Student: The target is single-stranded DNA-binding protein, possibly just one domain of it: MANLNKVMIIGNVGTDPEMRYTPNGNPVTSFRIATSRFFNSPEGERKQETEWFTVVTWNKLAESCNQYLTKGKRVYVEGRLRTRAWEGQDGQKRSRIEIVAERVLFLDRQVSALPPEESRPDKVEDATTEDDLPF

The starting minibinder is: SYYSMEELMELMEKIMKLYDNGKIPQQGAIEFLVAIDDYANDMAKEGATEEDKKRYQKQFIKDMRRIKKKYLGQ

A model of the two together, with the target as the first chain:
Amino acid sequence: MANLNKVMIIGNVGTDPEMRYTPNGNPVTSFRIATSRFFNSPEGERKQETEWFTVVTWNKLAESCNQYLTKGKRVYVEGRLRTRAWEGQDGQKRSRIEIVAERVLFLDRQVSALPPEESRPDKVEDATTEDDLPF
Amino acid sequence: SYYSMEELMELMEKIMKLYDNGKIPQQGAIEFLVAIDDYANDMAKEGATEEDKKRYQKQFIKDMRRIKKKYLGQ
């Protein structure tokens, strides 16, 4: 039976990417991403928790992440969860949950060279409601 | 009154669908996602007052409308 497995995260890179190659020569780059969530404590205080995830990227995406990511960069990551398991040198079985990325967008990328500010006269199609979402 | 995290994630999904369907370029998707993430971070700031949160929401709506007009012609 097929199941659903999808993750979408925006967060900050917590470690510089580490790129390596598999024995078959396929590049793989990994890095950690930090996200935060908020909740109310039982006492009613607002709390913040930071979660860390390992992101694994392959092939051309791995090359791009290795080239452009550094610690602190903001990214959008889309992909799926995977349990990675291995045996340590001491014989202990180890595992962790990883995000296998299918897409990474670099949200801190400078784009000032993209289209200049259009000096269009005010086409006021003012969506005046504060609840208005795009579309 | 304020956008919930669920609503922001739903908006992110809509934006990525627009990008996947060729309705906006990658730069447009990036600008939308940055605006969403900026709002989420602003609303999460320790010590933010209700006045601050109202200001953050107004700025967010303004940014989203500006980006929509820029890439979708509205």
């Amino acid at each position: 039976m097929a199941n659903l497995n999808k993750v979408m995260i925006i967060g900050n890179v917590g470690t510089d990417p580490e790129m390596r190659y598999t024995p078959n020569g396929n590049p793989v780059t990994s890095f950690r991403i930090a996200t935060s969530r908020f909740f109310n404590s039982p006492e009613g205080e607002r709390k913040q928790e930071t979660e860390w995830f390992t992101v694994v990227t392959w092939n051309k995406l791995a090359e791009s992440c290795n080239q452009y990511l550094t610690k602190g960069k903001r990214v959008y990551v889309e992909g799926r969860l995977r349990t990675r398991a291995w045996e340590g040198q001491d014989g202990q079985k180890r595992s962790r949950i990883e995000i296998v990325a299918e897409r990474v967008l670099f949200l801190d990328r400078q784009v000032s060279a993209l289209p200049p500010e259009e000096s269009r006269p005010d086409k006021v199609e003012d969506a005046t409601t504060e609840d208005d979402l795009p579309f | 009154s304020y956008y919930s995290m669920e609503e922001l994630m739903e908006l992110m999904e809509k934006i990525m669908k627009l990008y996947d369907n060729g309705k906006i370029p990658q730069q447009g998707a990036i600008e939308f996602l940055v605006a969403i993430d900026d709002y989420a971070n602003d609303m999460a700031k320790e010590g933010a007052t209700e006045e601050d949160k109202k200001r953050y929401q107004k700025q967010f709506i303004k940014d989203m409308r500006r980006i929509k007009k820029k890439y979708l012609g509205q």

All structures and binding effects discussed here are predicted, not measured.

Imagine a variant with L33R and D37W in the binder's second helix. L33 rests on the target's Y76 and L107, while D37 touches its I10 and forms a salt bridge with its R74. How would affinity compare?

Tutor: Predicted affinity is far lower, so the starting design remains the baseline. No reliable binding arrangement emerges. A charge in a hydrophobic patch and a lost salt bridge could both be costly, but their effects cannot be separated.

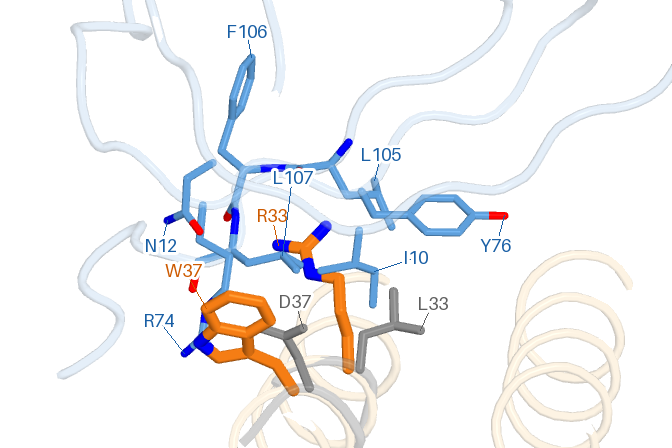
L33R and D37W laid onto the earlier pose near the target's I10, R74, Y76 and L107, with old side chains gray, new ones orange and target residues blue. Dashes in these pictures mark polar contacts in a single prediction; some don't hold up in repeat predictions, and the text doesn't count them.

Student: What happens with D37F and I61K? D37 is the partner of the target's R74, and I61, in the binder's third helix, only grazes the target's T129.

Tutor: Binding likely drops sharply, and the model cannot place the binder with confidence. Phenylalanine cannot form the salt bridge, though the lysine may also disturb the binder's own packing.

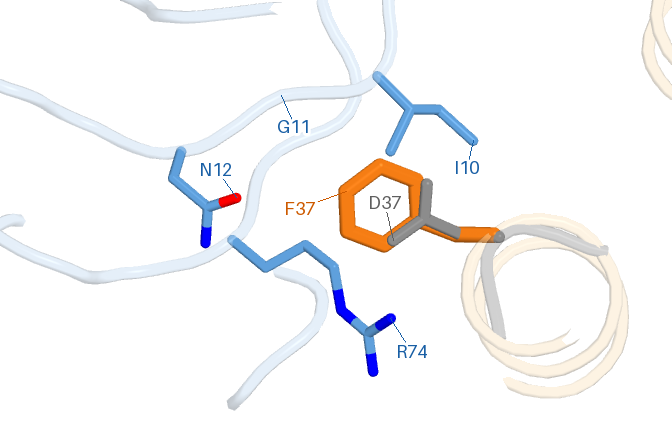
D37F laid onto the earlier pose, beside the target's I10 and R74.

Student: Could Q27N, I30L and F32V, all in the second helix, boost binding? Of these, only I30 has a steady contact, with the target's L107.

Tutor: No, they likely reduce it. L30 meets the target's L105 instead, which the binder's Q26 stops touching. V32 reaches the target's F135, and N27 has no steady partner. Disturbed packing along the target's strand may outweigh the contacts gained near its tail.

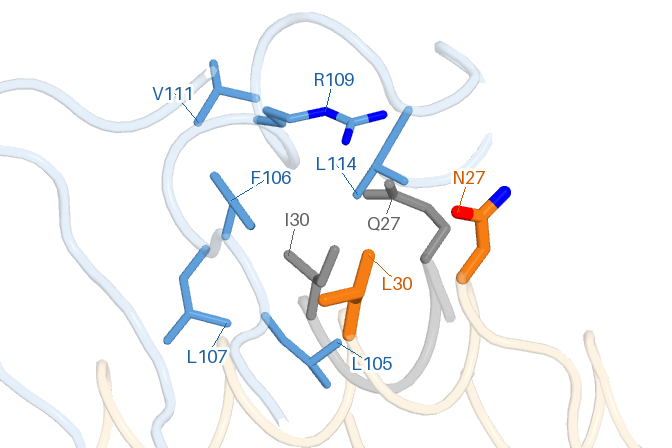
I30L and Q27N near the target's L105, F106 and L107.

Student: Suppose the binder carries D37P and I61T, again replacing the salt bridge to the target's R74 and the light touch on its T129. How would it compare?

Tutor: Affinity is expected to be much lower, with no dependable pose. Proline removes the charge and tends to break helices, a plausible cause, although I61T could contribute.

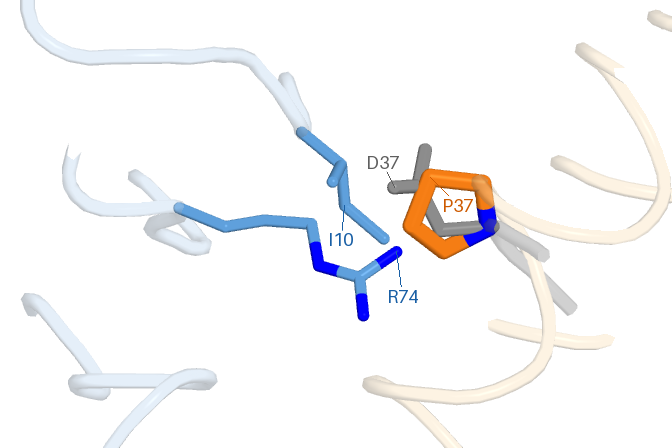
D37P laid onto the earlier pose, with the target's I10 and R74.

Student: What happens with K14I and I30V? K14, in the first helix, has no steady partner, and I30 lies against the target's L107.

Tutor: Binding likely goes up, and this variant becomes the baseline. The pose shifts, V30 keeps L107, and I14 meets D132 and L133 in the target's tail. The binder's Y3 also gains the target's F135, and its K17 and L18 reach T128. More hydrophobic surface for the tail may help, though neither change is tried alone.

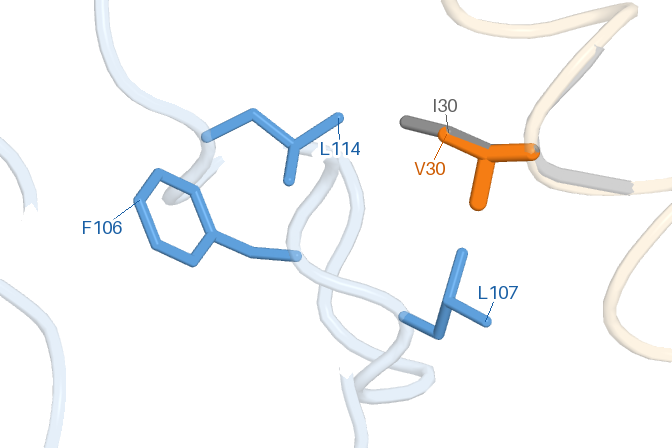
I30V near the target's F106 and L107, with the old binder laid onto the new pose.

Student: Could D20W and N41D strengthen binding? D20, in the first helix, forms a salt bridge with the target's R103 and touches its P121. N41, in the second, brushes its R74.

Tutor: No, binding is predicted to weaken. W20 lies against R103, R120 and P121 without the charge pairing, and D41 still only brushes R74. The binder's Y19 loses the target's R103 and E117, and its A44 loses F38. Added bulk seems a poor trade for the salt bridge.

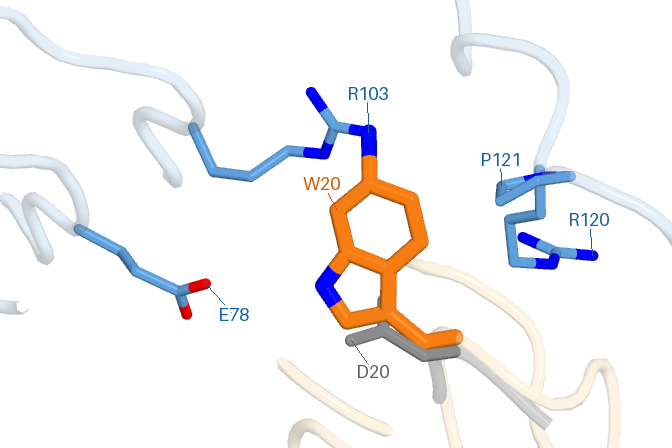
D20W among the target's R103, R120 and P121.

Student: Picture Q27M with V34I. In the baseline, Q27 touches the target's V111 and V34 its L107. Where would affinity land?

Tutor: Predicted affinity is roughly unchanged, so the baseline stands. M27 has no steady partner, I34 keeps L107, and a shift in pose exchanges some tail contacts for others. Position 34 appears to tolerate a slightly larger branched side chain.

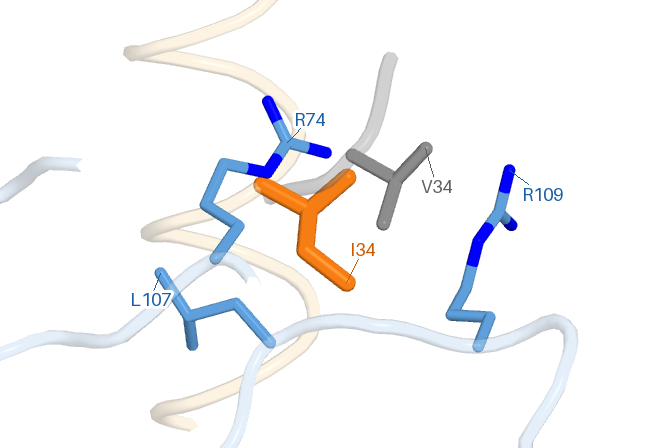
V34I beside the target's L107, R74 and R109.

Student: What do I15T, K17R and T49S do? In the first helix, I15 touches the target's L133 and K17 its T128. T49 sits in a loop with no steady target contact.

Tutor: Binding likely improves, and all three are carried forward. R17 keeps T128 and adds a hydrogen bond to it, while T15 and S49 have no steady partners. The binder's N21 and K68 gain hydrogen bonds to the target's backbone at T128 and L133, respectively. These polar links may steady the tail.

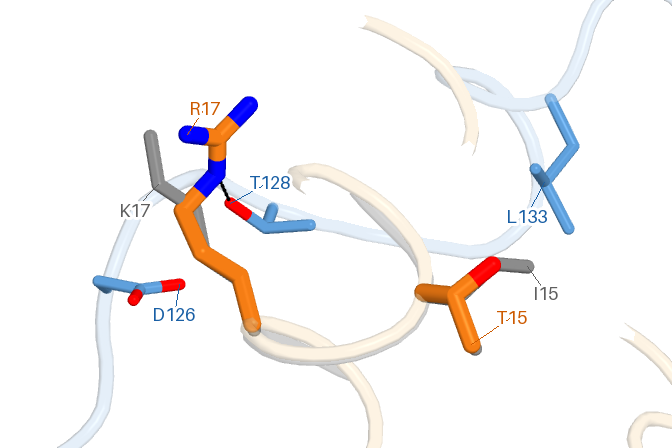
K17R and I15T near the target's D126, T128 and L133.

Student: Could M12K and L33V raise affinity? M12, in the first helix, covers the target's M8 and I10, and L33 its I10, Y76 and L107.

Tutor: No, they likely cut it severely. The pose shifts, leaving K12 skimming the target's F106 and V33 on its L105 and L107. The binder's M16 leaves Y76 and R103. A charged residue and a shorter one probably cover this hydrophobic face poorly.

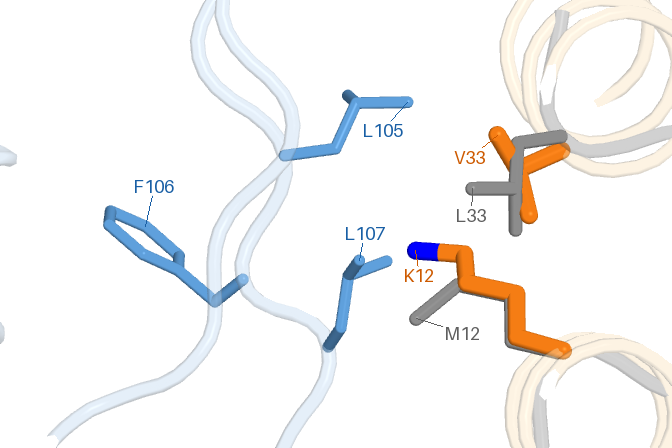
L33V and M12K near the target's L105, F106 and L107, with the old binder laid onto the new pose.

Student: Consider E13R and M64W. E13, in the first helix, contacts the target's M8, and M64, in the third, its F135. How would affinity compare?

Tutor: It is predicted to be higher, making this the baseline. R13 keeps M8, and W64 spans the target's L133, P134 and F135. As the pose shifts, the binder's P25 gains the target's E117, while R17 and L18 lose tail contacts. The broad indole plausibly suits the hydrophobic tail end, though R13 may share the credit.

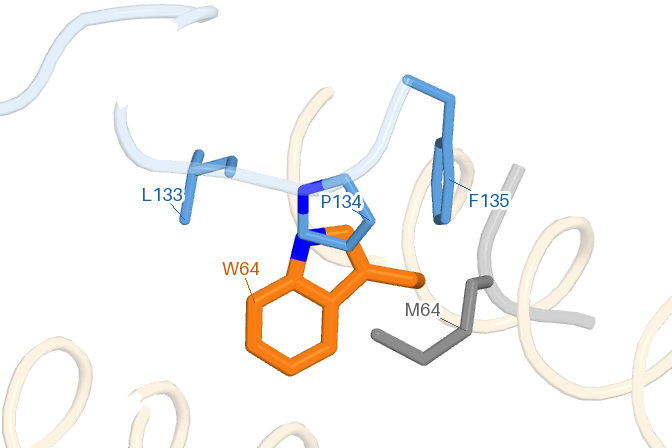
M64W with the target's L133, P134 and F135.

Student: What happens with Y3F, I14K and D37N? Y3, in the binder's opening loop, touches the target's P134, I14 grazes its D132 and L133, and D37 contacts its I10 and R74.

Tutor: Binding likely falls steeply. In a shifted pose, F3 meets F135 and K14 meets L133. N37 keeps I10 but offers R74 a hydrogen bond in place of the salt bridge. That suggests the charge matters, although undoing K14I could also hurt.

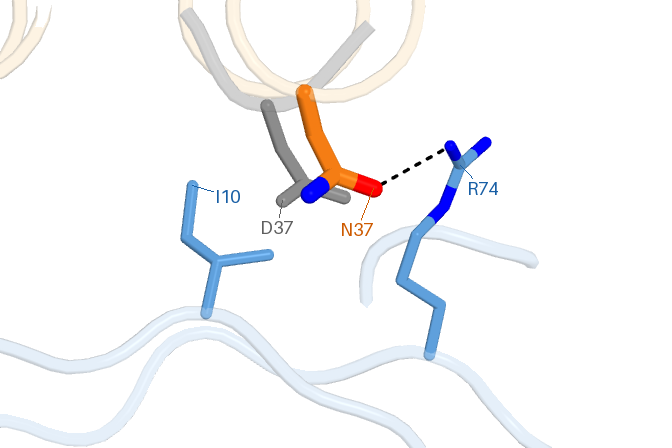
D37N next to the target's I10 and R74.

Student: Could L18Q, Q26N and I61V help? Q26, in the second helix, leans on the target's L105, and the other two currently have no steady partners.

Tutor: No, predicted binding is far weaker, and the binder sits differently. V61 reaches the target's L133, but Q18 and N26 make no steady contact. Asparagine may be too short for L105, or the other changes may unsettle the fold.

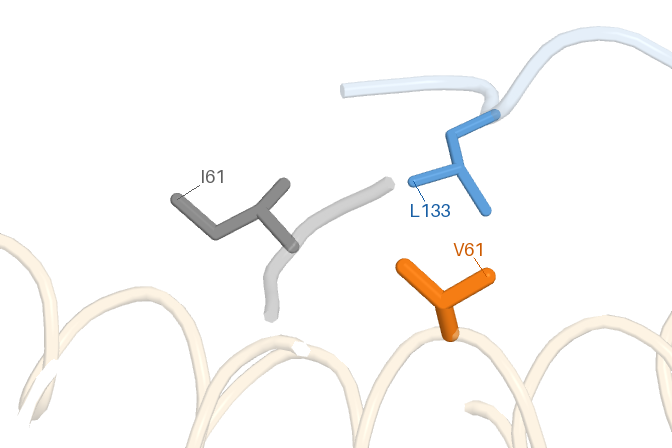
I61V near the target's L133, with the old binder laid onto the new pose.

Student: Imagine M12Y, L18Q and D20Y together. M12 covers the target's M8, I10 and Y76, L18 has no steady partner, and D20 pairs with the target's R103. How does that compare?

Tutor: Expected affinity is much lower, and no trustworthy pose appears. A rigid ring may not fit where methionine did, and Y20, like W20, gives up the salt bridge. L18Q may also contribute.

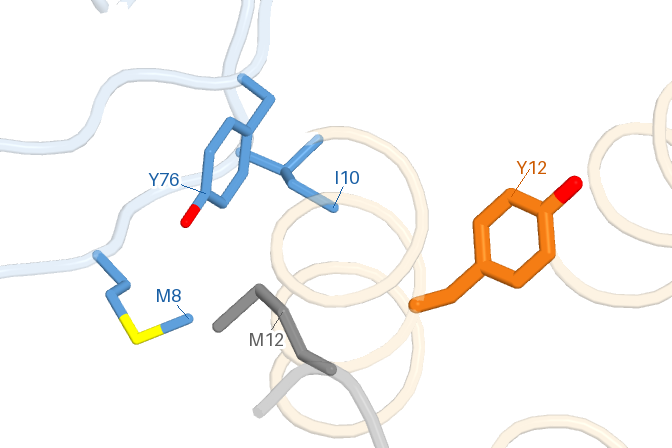
M12Y laid onto the earlier pose, by the target's M8, I10 and Y76.

Student: What about R13Y, Y19F and Q26R? R13 touches the target's M8, Y19 in the same helix brushes its R103, and Q26 contacts its L105.

Tutor: Binding likely goes down a long way, with the binder's placement uncertain. Both replacements of Q26 occur in poor variants, hinting that glutamine fits well, but the contacts do not identify a cause.

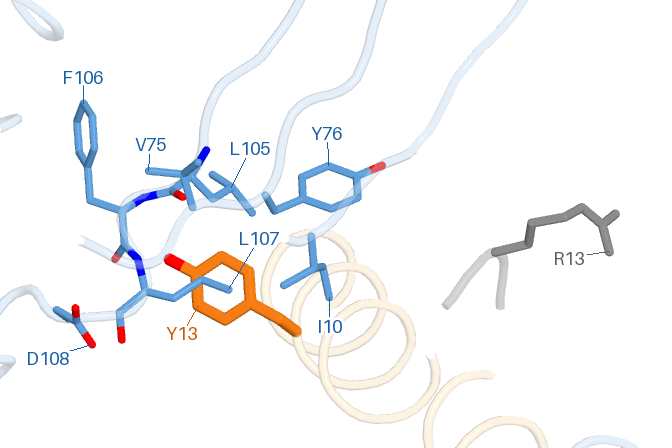
R13Y laid onto the earlier pose, near the target's I10, Y76 and L105 through D108.

Student: Could K23Y, D37E and A44L boost binding? The binder's loop residue K23 forms a salt bridge with the target's D126, D37 pairs with its R74, and A44, in the second helix, touches its F38.

Tutor: No, they likely reduce it greatly, leaving no convincing pose. Glutamate keeps the charge, so reach may matter at 37 too. However, losing the K23 bridge or crowding F38 could equally be responsible.

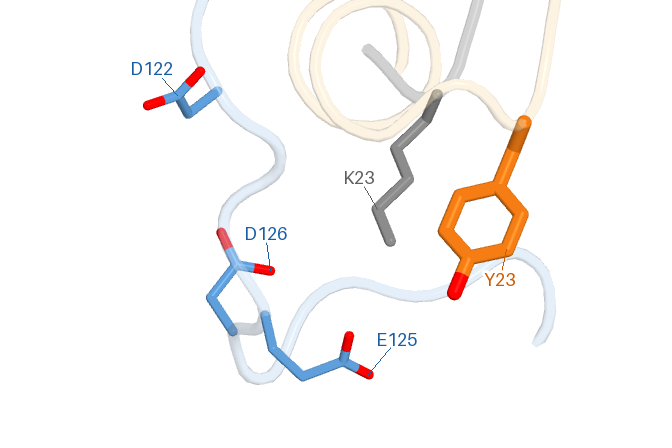
K23Y near the target's D122, E125 and D126.

Student: Take Y3F, I24H and Q27F. Y3 rests on the target's P134, the loop residue I24 grazes its S119, and Q27 has no steady partner. How would affinity compare?

Tutor: The prediction is far lower affinity, in a different pose where none of the new side chains holds the target steadily. Both variants with Y3F fare badly, but neither isolates it.

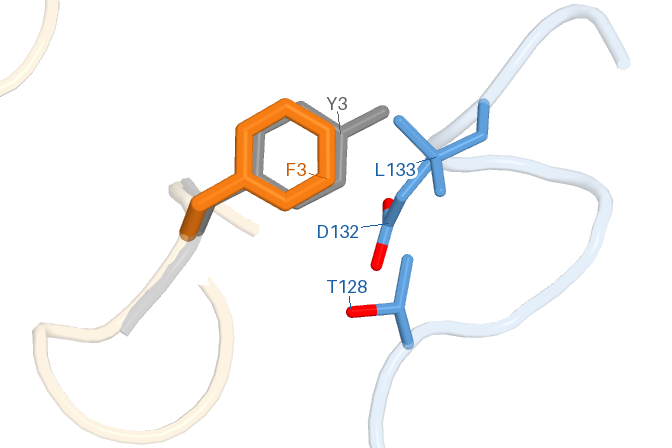
Y3F near the target's T128, D132 and L133, with the old binder laid onto the new pose.

Student: What happens with L11M and L18M in the first helix? L11 touches the target's P134, and L18 has no steady partner.

Tutor: Binding likely drops markedly, and no credible pose is found. The contacts do not explain so large an effect from such mild changes, though the leucines may support the binder's fold.

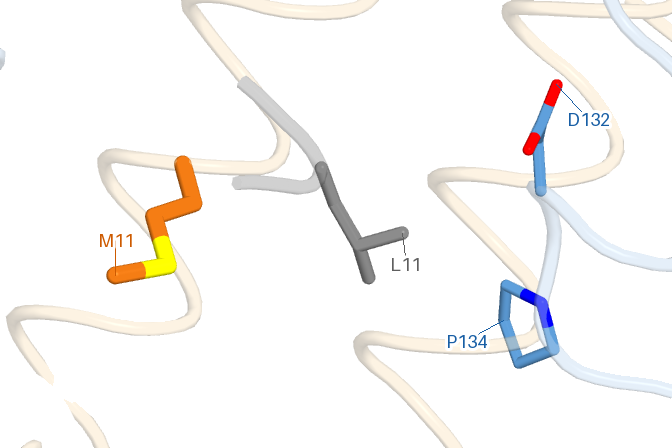
L11M laid onto the earlier pose, near the target's D132 and P134.

Student: Which design comes out best overall?

Tutor: The one combining K14I, I30V, I15T, K17R, T49S, E13R and M64W. It is predicted to bind far better than the start, with a confidently modelled interface: SYYSMEELMELMRITMRLYDNGKIPQQGAVEFLVAIDDYANDMAKEGASEEDKKRYQKQFIKDWRRIKKKYLGQ

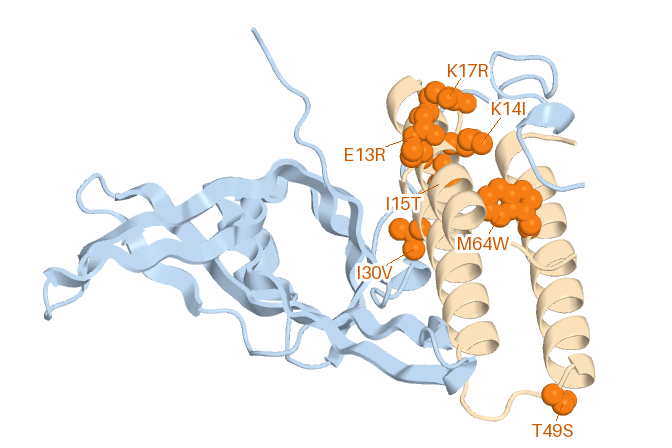
The whole final complex, with the target pale blue, the binder pale orange and side chains that differ from the start as orange spheres.

Student: What does this target want from a binder?

Tutor: The predictions favor hydrophobic cover for the target's M8, I10, Y76, L105 and L107. The binder supplies it with flexible methionines at 12 and 16, leucine at 33, valine at 30 and valine or isoleucine at 34. Glutamine at 26 adds contact with L105, and a small alanine at 44 meets the target's F38.

Around that patch they favor complementary charges: the binder's D37 and D38 for the target's R74, D20 for R103, and K23 for D126. The target's tail, L133 to F135, appears to suit a broad aromatic at binder position 64, supported by Y3 and L11.

They disfavor charges at 12 or 33, aromatics at 20, and every replacement tried for D37. Even mild changes to L18 or Q26 call for caution. Because changes always come in groups here, these preferences are inferences about the individual positions.